# Fitting an antibody to an acidic patch on GroES

A glutamate juts from a short helical turn, part of an unbroken run of acidic side chains. That run and the neighbouring strands form our site on the bacterial co-chaperonin GroES. The binder is an antibody Fv.

Target: MAQSEIRPLGNRVLVKPHDEEDTIAGGLLVPPSASDDKRPAIGEVLKLGIGKDKDGKPVVFQVKTGDTIYFKKYSPEEVEIDGEKFLILDADDILAVIK

Starting design: VH: QVQLKESGPGLVAPSQSLSITCTVSGFSVEFTKISWIRQPPGKGLEWLGVILSFDKTIYNSAFLSRLSISKDNSKSQVFLKMNSLQTDDTAIYYCVRRTMFGRAVWGAGTTVTVSS VL: DVLMTQTPLSLPVSLGDQASISCRSSQSLLGLYGDNRLEWYLQKPGQSPQLLIYKASNRASGVPDRFSGSGSGTDFTLKINRVEAEDLGLYYCFQSLGNPRTFGGGTKLEIK

Predicted starting complex, target first:
């Protein structure tokens, strides 16, 4: 399966972003916002990067597969595979883990 | 090439249970949303429920007590189970892939007839 | 439940005419992220439904330019410019904001 074959490299994570339906079903309160541009992006970590970071050290992550995260909205690289949207995100752009 | 194929029992006696399997290809079922929709003969479309990308389900409240949707990612399959069938449950049953972009791809459907 | 009312129920047209189908919802379909959660489907005889329009106005891949969707909130319209024979069938609107998700009652497009 093409989606299951993606593995991020280095200090990156693969994220499945939430749309409105996912957010509502997850029970997350979406506060009234003056601007959609200021709302953090939400998604689920699918895979952790492998290998070494930019400094040649083994990557260490503060998140794990299955975590729901808030992250910087405009930093990810988008990947569309078979009509599904995925994100490759620098782990440094993760803002919080939601449990 | 995205494909969905429903496989069901065809004929079911009243009061029995229905199990339909949606086998998908061309995408990972793990990260996609699959809806179940039915169409009684000569009638419109009725939404039954959806399994979301993270295994959460939403059911039509009219079916909540007798309907379940589940999936097996390793087999690329999504399952519909419905209990306590009656003759008005006779319909074509569809599985439908819905993407985050609001797109939809339908299976060809499988006909289920509930009759003694 | 969100009630979806389609008009007309039957729409006879001549080839080349413009056709217009209305869909009204009992609640606003404008989602939290500013998109209308409204889709249009065509079901040709003997086939499963196919998506024409999503988010009220976006044409699905492979759908000809003669199909257009418009509207917001509770009132939506599907227009077909220059109806062709392949456009025959049942048209449904569908909302994915409320629970349950609901379809309109359908509009039969017939060549007359």
């Amino acid at each position: 399966m093409a989606q299951s074959e993606i593995r991020p490299l280095g200090n990156r994570v693969l994220v499945k972003p939430h749309d409105e339906e996912d957010t509502i079903a997850g029970g997350l309160l979406v506060p009234p916002s003056a601007s959609d541009d200021k709302r953090p992006a939400i998604g689920e970590v699918l895979k952790l990067g492998i290998g070494k970071d930019k400094d040649g050290k083994p990557v260490v992550f503060q998140v794990k597969t299955g975590d729901t995260i808030y992250f910087k909205k405009y930093s990810p690289e988008e990947v569309e595979i078979d009509g599904e949207k995925f994100l490759i995100l620098d782990a440094d752009d993760i803002l919080a883990v939601i449990k | 090439q995205v494909q969905l194929k429903e496989s069901g029992p065809g004929l079911v006696a009243p009061s029995q249970s229905l199990s339909i399997t949606c086998t998908v290809s061309g995408f990972s079922v793990e990260f996609t949303k699959i809806s179940w929709i039915r169409q009684p003969p000569g009638k419109g479309l009725e939404w039954l429920g959806v399994i979301l990308s993270f295994d959460k389900t939403i059911y039509n409240s009219a079916f909540l007590s007798r309907l379940s949707i589940s999936k097996d990612n390793s087999k690329s399959q999504v399952f519909l189970k419905m209990n306590s069938l009656q003759t008005d449950d006779t319909a074509i049953y569809y599985c439908v892939r819905r993407t985050m972009f609001g797109r939809a791809v339908w299976g060809a459907g499988t006909t289920v007839t509930v009759s003694s | 439940d969100v009630l979806m009312t389609q008009t007309p129920l039957s729409l006879p047209v001549s080839l080349g005419d413009q056709a217009s189908i209305s869909c009204r919802s009992s609640q606003s379909l404008l989602g939290l992220y500013g998109d209308n959660r409204l889709e249009w489907y065509l079901q040709k005889p003997g086939q499963s439904p196919q998506l024409l329009i999503y988010k009220a106005s976006n044409r699905a891949s492979g759908v000809p330019d003669r199909f257009s969707g418009s509207g917001s909130g509770t009132d939506f319209t599907l227009k077909i410019n220059r109806v062709e024979a392949e456009d025959l069938g049942l048209y449904y609107c569908f909302q994915s904001l409320g629970n349950p998700r609901t379809f309109g009652g359908g509009t039969k497009l017939e060549i007359k």

All structures and binding effects here are computed, and however plausible, none has been measured. Binder residues carry HC (heavy chain) or LC (light chain), while unprefixed residues belong to GroES. Numbering runs sequentially along each chain. Every step mutates the best design so far, called the parent.

## 1. HC F31W and LC L97P

Q: HC F31, in CDR-H1, rests against Q3, K16 and L46, while LC L97, in CDR-L3, grazes E20. With tryptophan and proline there, is the predicted binder better, worse or equivalent?

A: Equivalent, so the parent stays. Tryptophan keeps the old contacts and adds E44, while proline makes no lasting contact. There seems to be room for a larger ring.

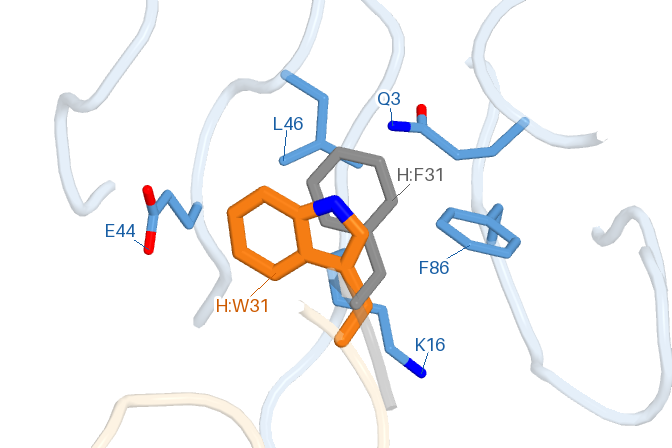
HC F31W beside Q3, K16, E44, L46 and F86, with the old side chain gray, the new one orange and target residues blue. The close-ups each come from a single predicted structure, whose polar contacts are dashed; the text goes by what most predictions agree on, which may be fewer bonds.

## 2. HC F54Y

Q: HC F54, in CDR-H2, lies against K16, H18 and E44. Is a tyrosine version expected to attach better?

A: No, far less well, and it has no reliable modelled placement. Only a hydroxyl is added, which may crowd the site or be buried without a partner.

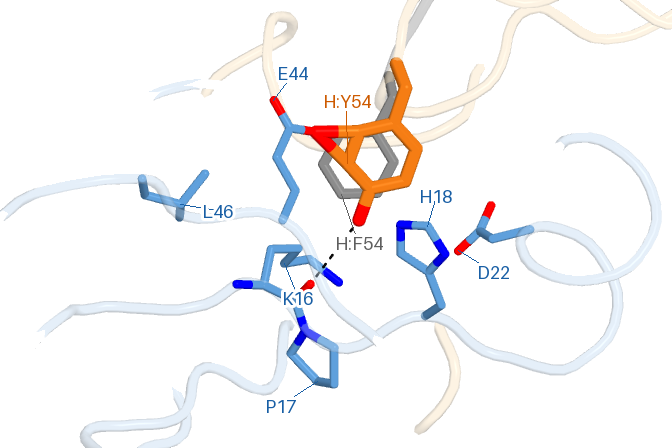
HC F54Y with K16, P17, H18, D22, E44 and L46.

## 3. LC G31P

Q: LC G31, in CDR-L1, just brushes E20. Does proline improve, impair or maintain predicted binding?

A: It likely impairs it greatly, leaving no dependable complex. Proline restricts the backbone and may distort the loop that lets neighbouring LC L32 hydrogen-bond to E20.

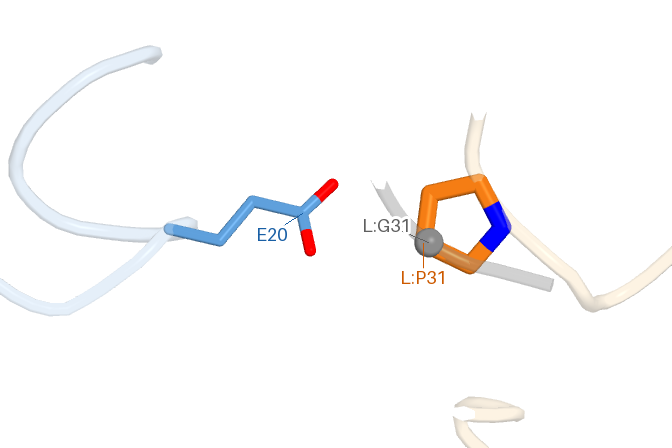
LC G31P near E20, with the variant overlaid on the parent's pose.

## 4. HC F27Y, HC R97H and HC F101H

Q: HC F27 grazes D82. In CDR-H3, HC R97 bonds to the D82 backbone and salt-bridges E84, while HC F101 covers E80, G83, E84 and K85. What do these mutations do to computed affinity?

A: They reduce it. The binder moves, and HC Y27 meets D82, E84 and F86. HC H97 keeps a hydrogen bond to E84, but HC H101 only skims D19. The lost charge and ring contacts may both contribute.

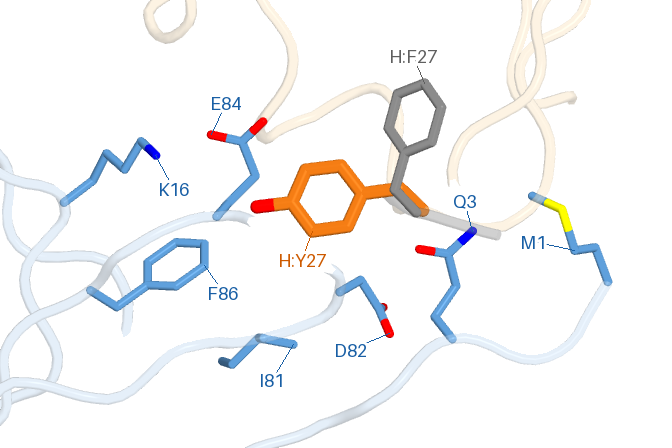
HC F27Y among M1, Q3, K16, I81, D82, E84 and F86.

## 5. HC F101A and LC G31P

Q: HC F101 covers E80, G83, E84 and K85, and LC G31 brushes E20. Do alanine and proline help or hurt in the model?

A: They hurt badly, and no convincing placement emerges. The proline does this by itself in step 3, so the alanine cannot be judged.

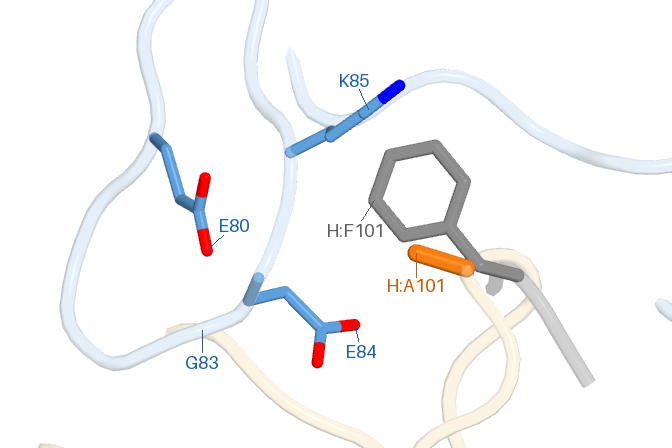
HC F101A with E80, G83, E84 and K85.

## 6. HC M100L and LC L32Y

Q: HC M100, in CDR-H3, touches P17, D19 and K85. LC L32 touches E20 and I24, and its backbone bonds to E20. Is the double mutant predicted to be better, worse or equivalent?

A: Equivalent, and the parent stays. The binder settles differently, with HC L100 touching only D19. LC Y32 keeps the E20 bond, bonds to R39 and the P40 backbone, and reaches I42. Losses elsewhere, including HC F54's contacts with K16 and H18, may offset these gains.

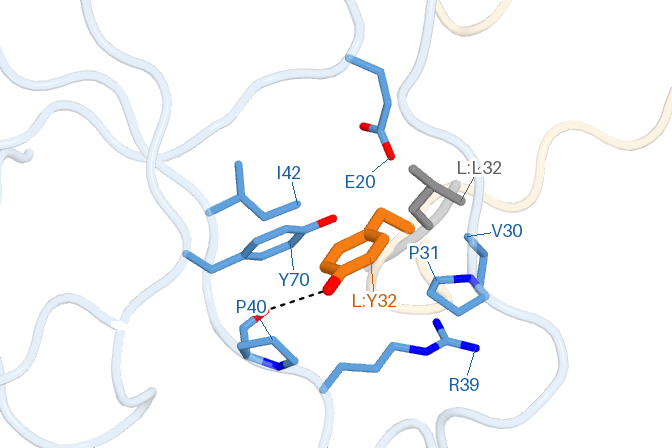
LC L32Y with E20, V30, P31, R39, P40, I42 and Y70, the parent overlaid on the new pose.

## 7. HC T32S and LC R101Y

Q: HC T32 hydrogen-bonds to E84, and LC R101, in CDR-L3, salt-bridges E21. After both mutations, should the binder attach better?

A: Yes, it is predicted to, and it becomes the parent. Serine keeps the E84 bond, while tyrosine lies along E21 and hydrogen-bonds to it. That salt bridge appears dispensable, though neither mutation can take sole credit.

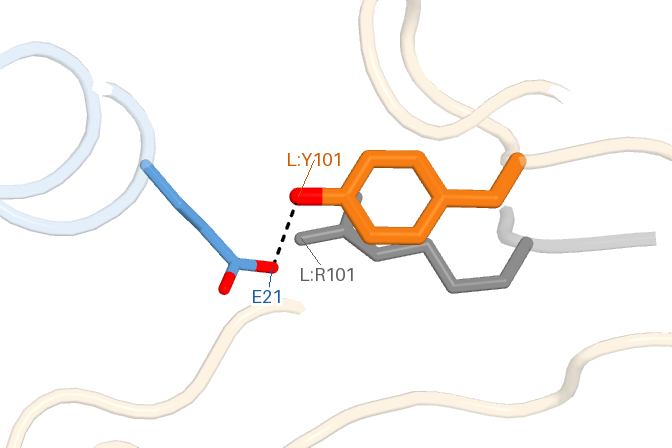
LC R101Y next to E21.

## 8. HC S32T, HC M100E and LC Y101N

Q: HC S32 bonds to E84, HC M100 now touches K85, and LC Y101 holds E21. Does this trio improve, impair or maintain modelled binding?

A: It likely improves it, and all three carry forward. The restored HC T32 only skims E84, HC E100 skims G83, and LC N101 has no stable partner. These contacts do not explain the gain. It may come from a repositioning that brings HC F31 to K47, HC L52 to D22 and HC F54 to L46.

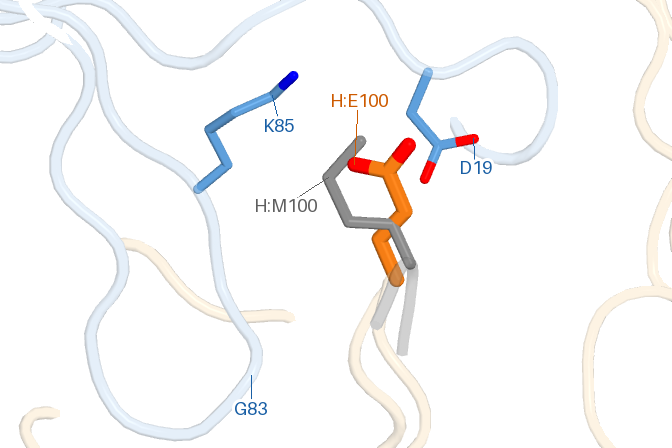
HC M100E with D19, G83 and K85.

## 9. HC L52Q

Q: HC L52, in CDR-H2, leans on D22. What does glutamine do to predicted affinity?

A: It leaves it about the same, so leucine stays. Glutamine keeps the contact and adds a hydrogen bond to the D22 backbone, which perhaps only repays the cost of shedding water.

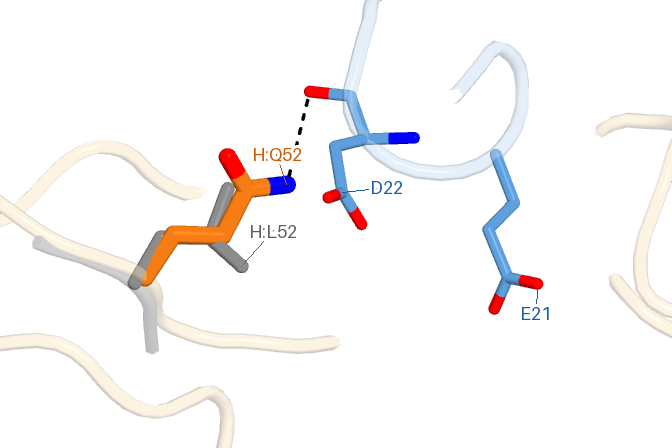
HC L52Q beside E21 and D22.

## 10. HC L52Q, LC L32I and LC N101Y

Q: HC L52 leans on D22, LC L32 bonds to E20 and touches it and P32, and LC N101 has no partner. Are these mutations expected to help or hurt?

A: They hurt. LC Y101 touches E21, but HC Q52 hardly reaches D22, LC I32 keeps only its backbone bond, and HC F101 loses G83. Since HC L52Q is neutral alone, the LC mutations or the combination are the likelier cause.

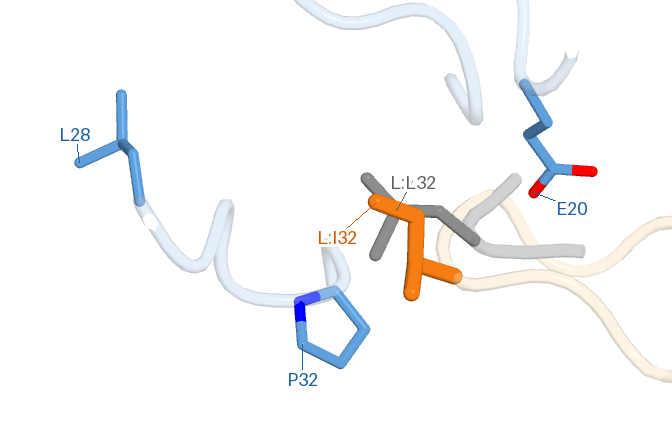
LC L32I with E20, L28 and P32.

## 11. LC L97V

Q: In this parent, LC L97 sits against E20. Does valine make a better, worse or equivalent binder in the prediction?

A: A much worse one. Valine loses E20, and HC contacts with D22, D82 and G83 also go. Leucine's reach probably steadies this arrangement. Proline is tolerated in step 1, but there the leucine is hardly engaged.

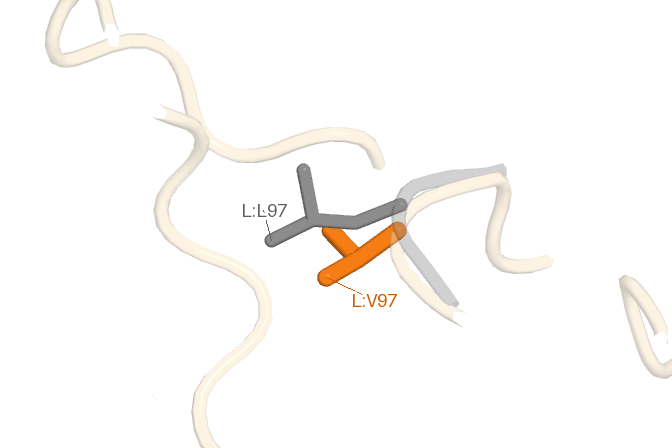
LC L97V, the parent overlaid on the new pose, with no target residue near enough to draw.

## 12. HC R103Y and LC N101Y

Q: HC R103, in CDR-H3, now salt-bridges D82, and LC N101 has no partner. With tyrosine at both, is attachment predicted to be better?

A: No, it is weaker. HC Y103 makes no lasting contact, while LC Y101 bonds to E21. The binder moves and gives up the K47, D22 and L46 contacts gained in step 8, which may explain the decline.

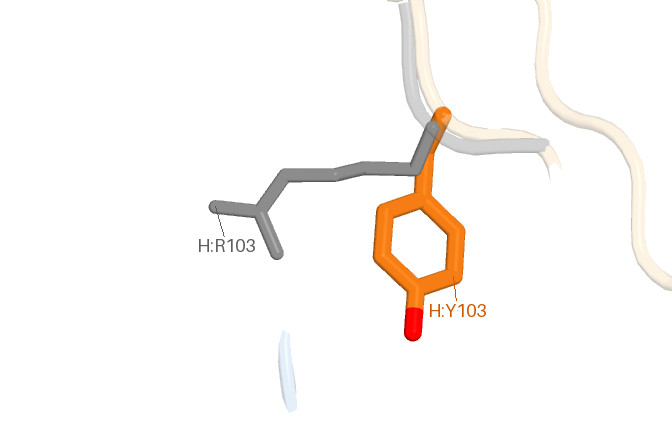
HC R103Y, the parent overlaid on the new pose, with no target residue in drawing range.

## 13. HC S28D and HC K33H

Q: In CDR-H1, HC S28 brushes Q3 and HC K33 salt-bridges E21 and D22. Does this pair improve, impair or maintain computed binding?

A: It likely impairs it severely, with no credible complex. Histidine is shorter than lysine and mostly neutral, and aspartate adds negative charge facing an acidic site. Either could be responsible.

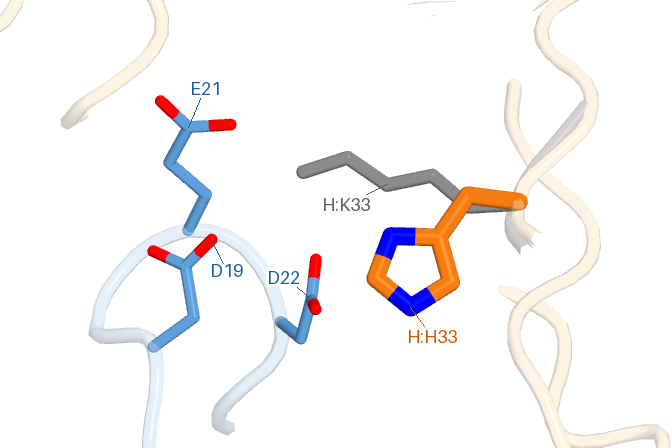
HC K33H near D19, E21 and D22, with the variant overlaid on the parent's pose.

## 14. HC K56E, HC R97I and LC S96D

Q: HC K56 salt-bridges E44, HC R97 salt-bridges D82 and E84, and LC S96 hydrogen-bonds to E21. What do these mutations do to predicted affinity?

A: They reduce it sharply. In the displaced complex, HC E56 touches A25, HC I97 has no partner, and LC D96 puts its negative charge near E21. Lost attraction and added repulsion probably act together.

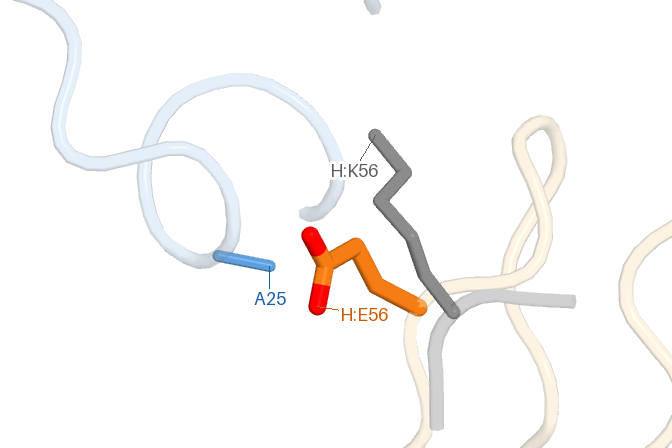
HC K56E beside A25, the parent overlaid on the new pose.

## 15. HC F31V, HC F54I and HC R98H

Q: HC F31 rests on L46 and K47, HC F54 covers E44, L46, T65 and G66, and HC R98 salt-bridges E21. Do the replacements help or hurt modelled binding?

A: They hurt greatly, and the placement becomes uncertain. Smaller branched side chains probably cover the L46 surface poorly, and histidine is a weak substitute for arginine's charge. Their shares cannot be separated.

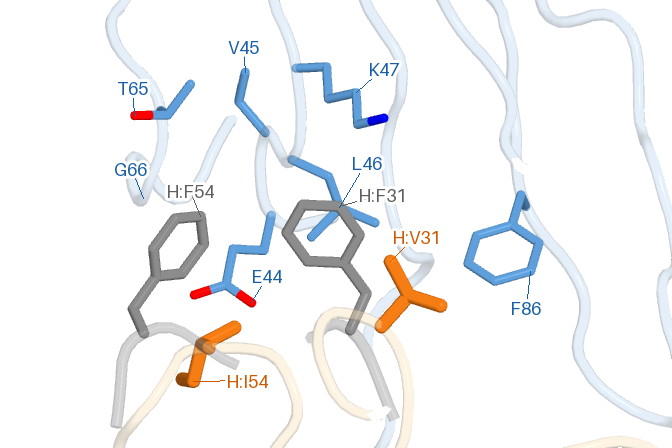
HC F54I and HC F31V with E44, V45, L46, K47, T65, G66 and F86, the variant overlaid on the parent's pose.

## 16. HC R103F

Q: HC R103 lies against D82 and salt-bridges it. Is the phenylalanine version predicted to be better, worse or equivalent?

A: Better, and it becomes the parent. HC F103 makes no lasting target contact, and HC R97 also loses its D82 salt bridge, while HC F27 settles against D82 and HC K33 against D22. The benefit may be indirect, through the shape of CDR-H3. The tyrosine in step 12 differs by a hydroxyl and comes with LC N101Y, so either could explain the contrast.

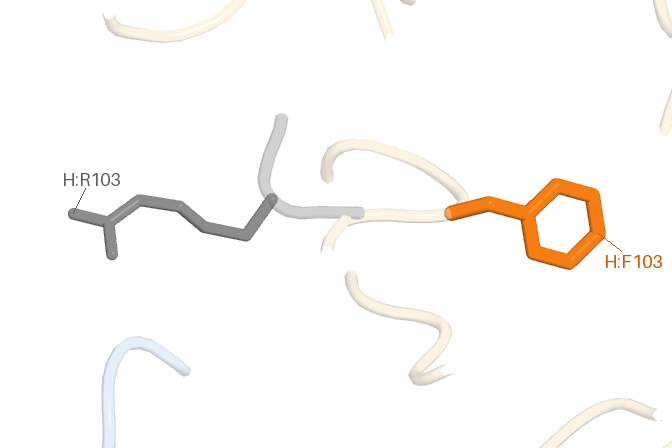
HC R103F, the parent overlaid on the new pose, with no target residue close enough to show.

## 17. HC G26N, HC F31Q and LC G31R

Q: HC G26 grazes D82, HC F31 rests on L46, K47 and F86, and LC G31 brushes E20. Is this triple mutant expected to attach better?

A: No, far less well, and it finds no trustworthy placement. Glutamine removes a ring from a partly hydrophobic surface, and replacing the glycines may strain their loops. No single cause is isolated.

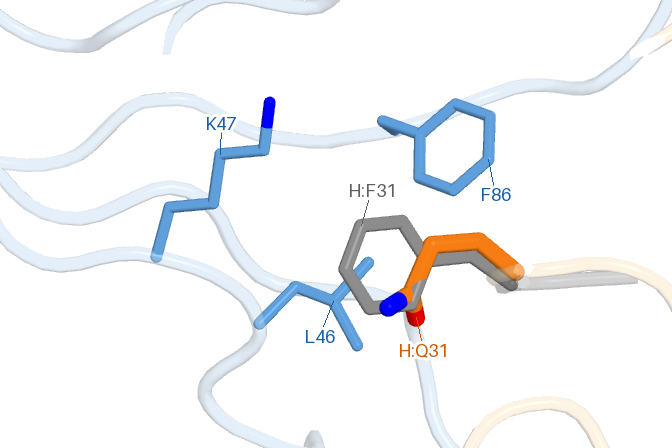
HC F31Q near L46, K47 and F86, with the variant overlaid on the parent's pose.

## The resulting design

The best design comes from step 16 and differs from the start by HC M100E, HC R103F and LC R101N. It is predicted to bind far better than the start, with moderate confidence in the interface.

Final design: VH: QVQLKESGPGLVAPSQSLSITCTVSGFSVEFTKISWIRQPPGKGLEWLGVILSFDKTIYNSAFLSRLSISKDNSKSQVFLKMNSLQTDDTAIYYCVRRTEFGFAVWGAGTTVTVSS VL: DVLMTQTPLSLPVSLGDQASISCRSSQSLLGLYGDNRLEWYLQKPGQSPQLLIYKASNRASGVPDRFSGSGSGTDFTLKINRVEAEDLGLYYCFQSLGNPNTFGGGTKLEIK

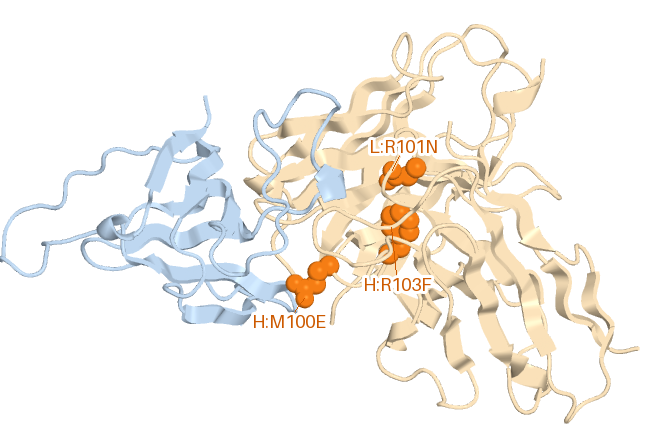
The final complex, with GroES pale blue, the binder pale orange and side chains that differ from the start as orange spheres.

## What this target wants

The predictions favor well-placed positive charges. HC K33 meets D19, E21 and D22, HC R98 meets E21, and LC R37 meets D19. Further along, HC K56 pairs with E44 and HC R97 with E84. The evidence for these comes from modelled contacts and combined mutations. Not every salt bridge is worth keeping, since the best design has uncharged residues at HC 103 and LC 101.

Around L46, the predictions favor aromatic rings: phenylalanine at HC 54, and phenylalanine or possibly tryptophan at HC 31. At the acidic turn, they favor the reach of LC L97 and the backbone bond from LC 32 to E20, plus neutral LC S96 bonding to E21. HC 52 accepts leucine or glutamine against D22.

The clearest mutations to avoid, each predicted to be very costly alone, are HC F54Y, LC G31P and LC L97V. An acid facing E21 also looks unfavorable. Extra contacts are no guarantee of progress, because the predicted gains here seem to depend on how the whole binder sits.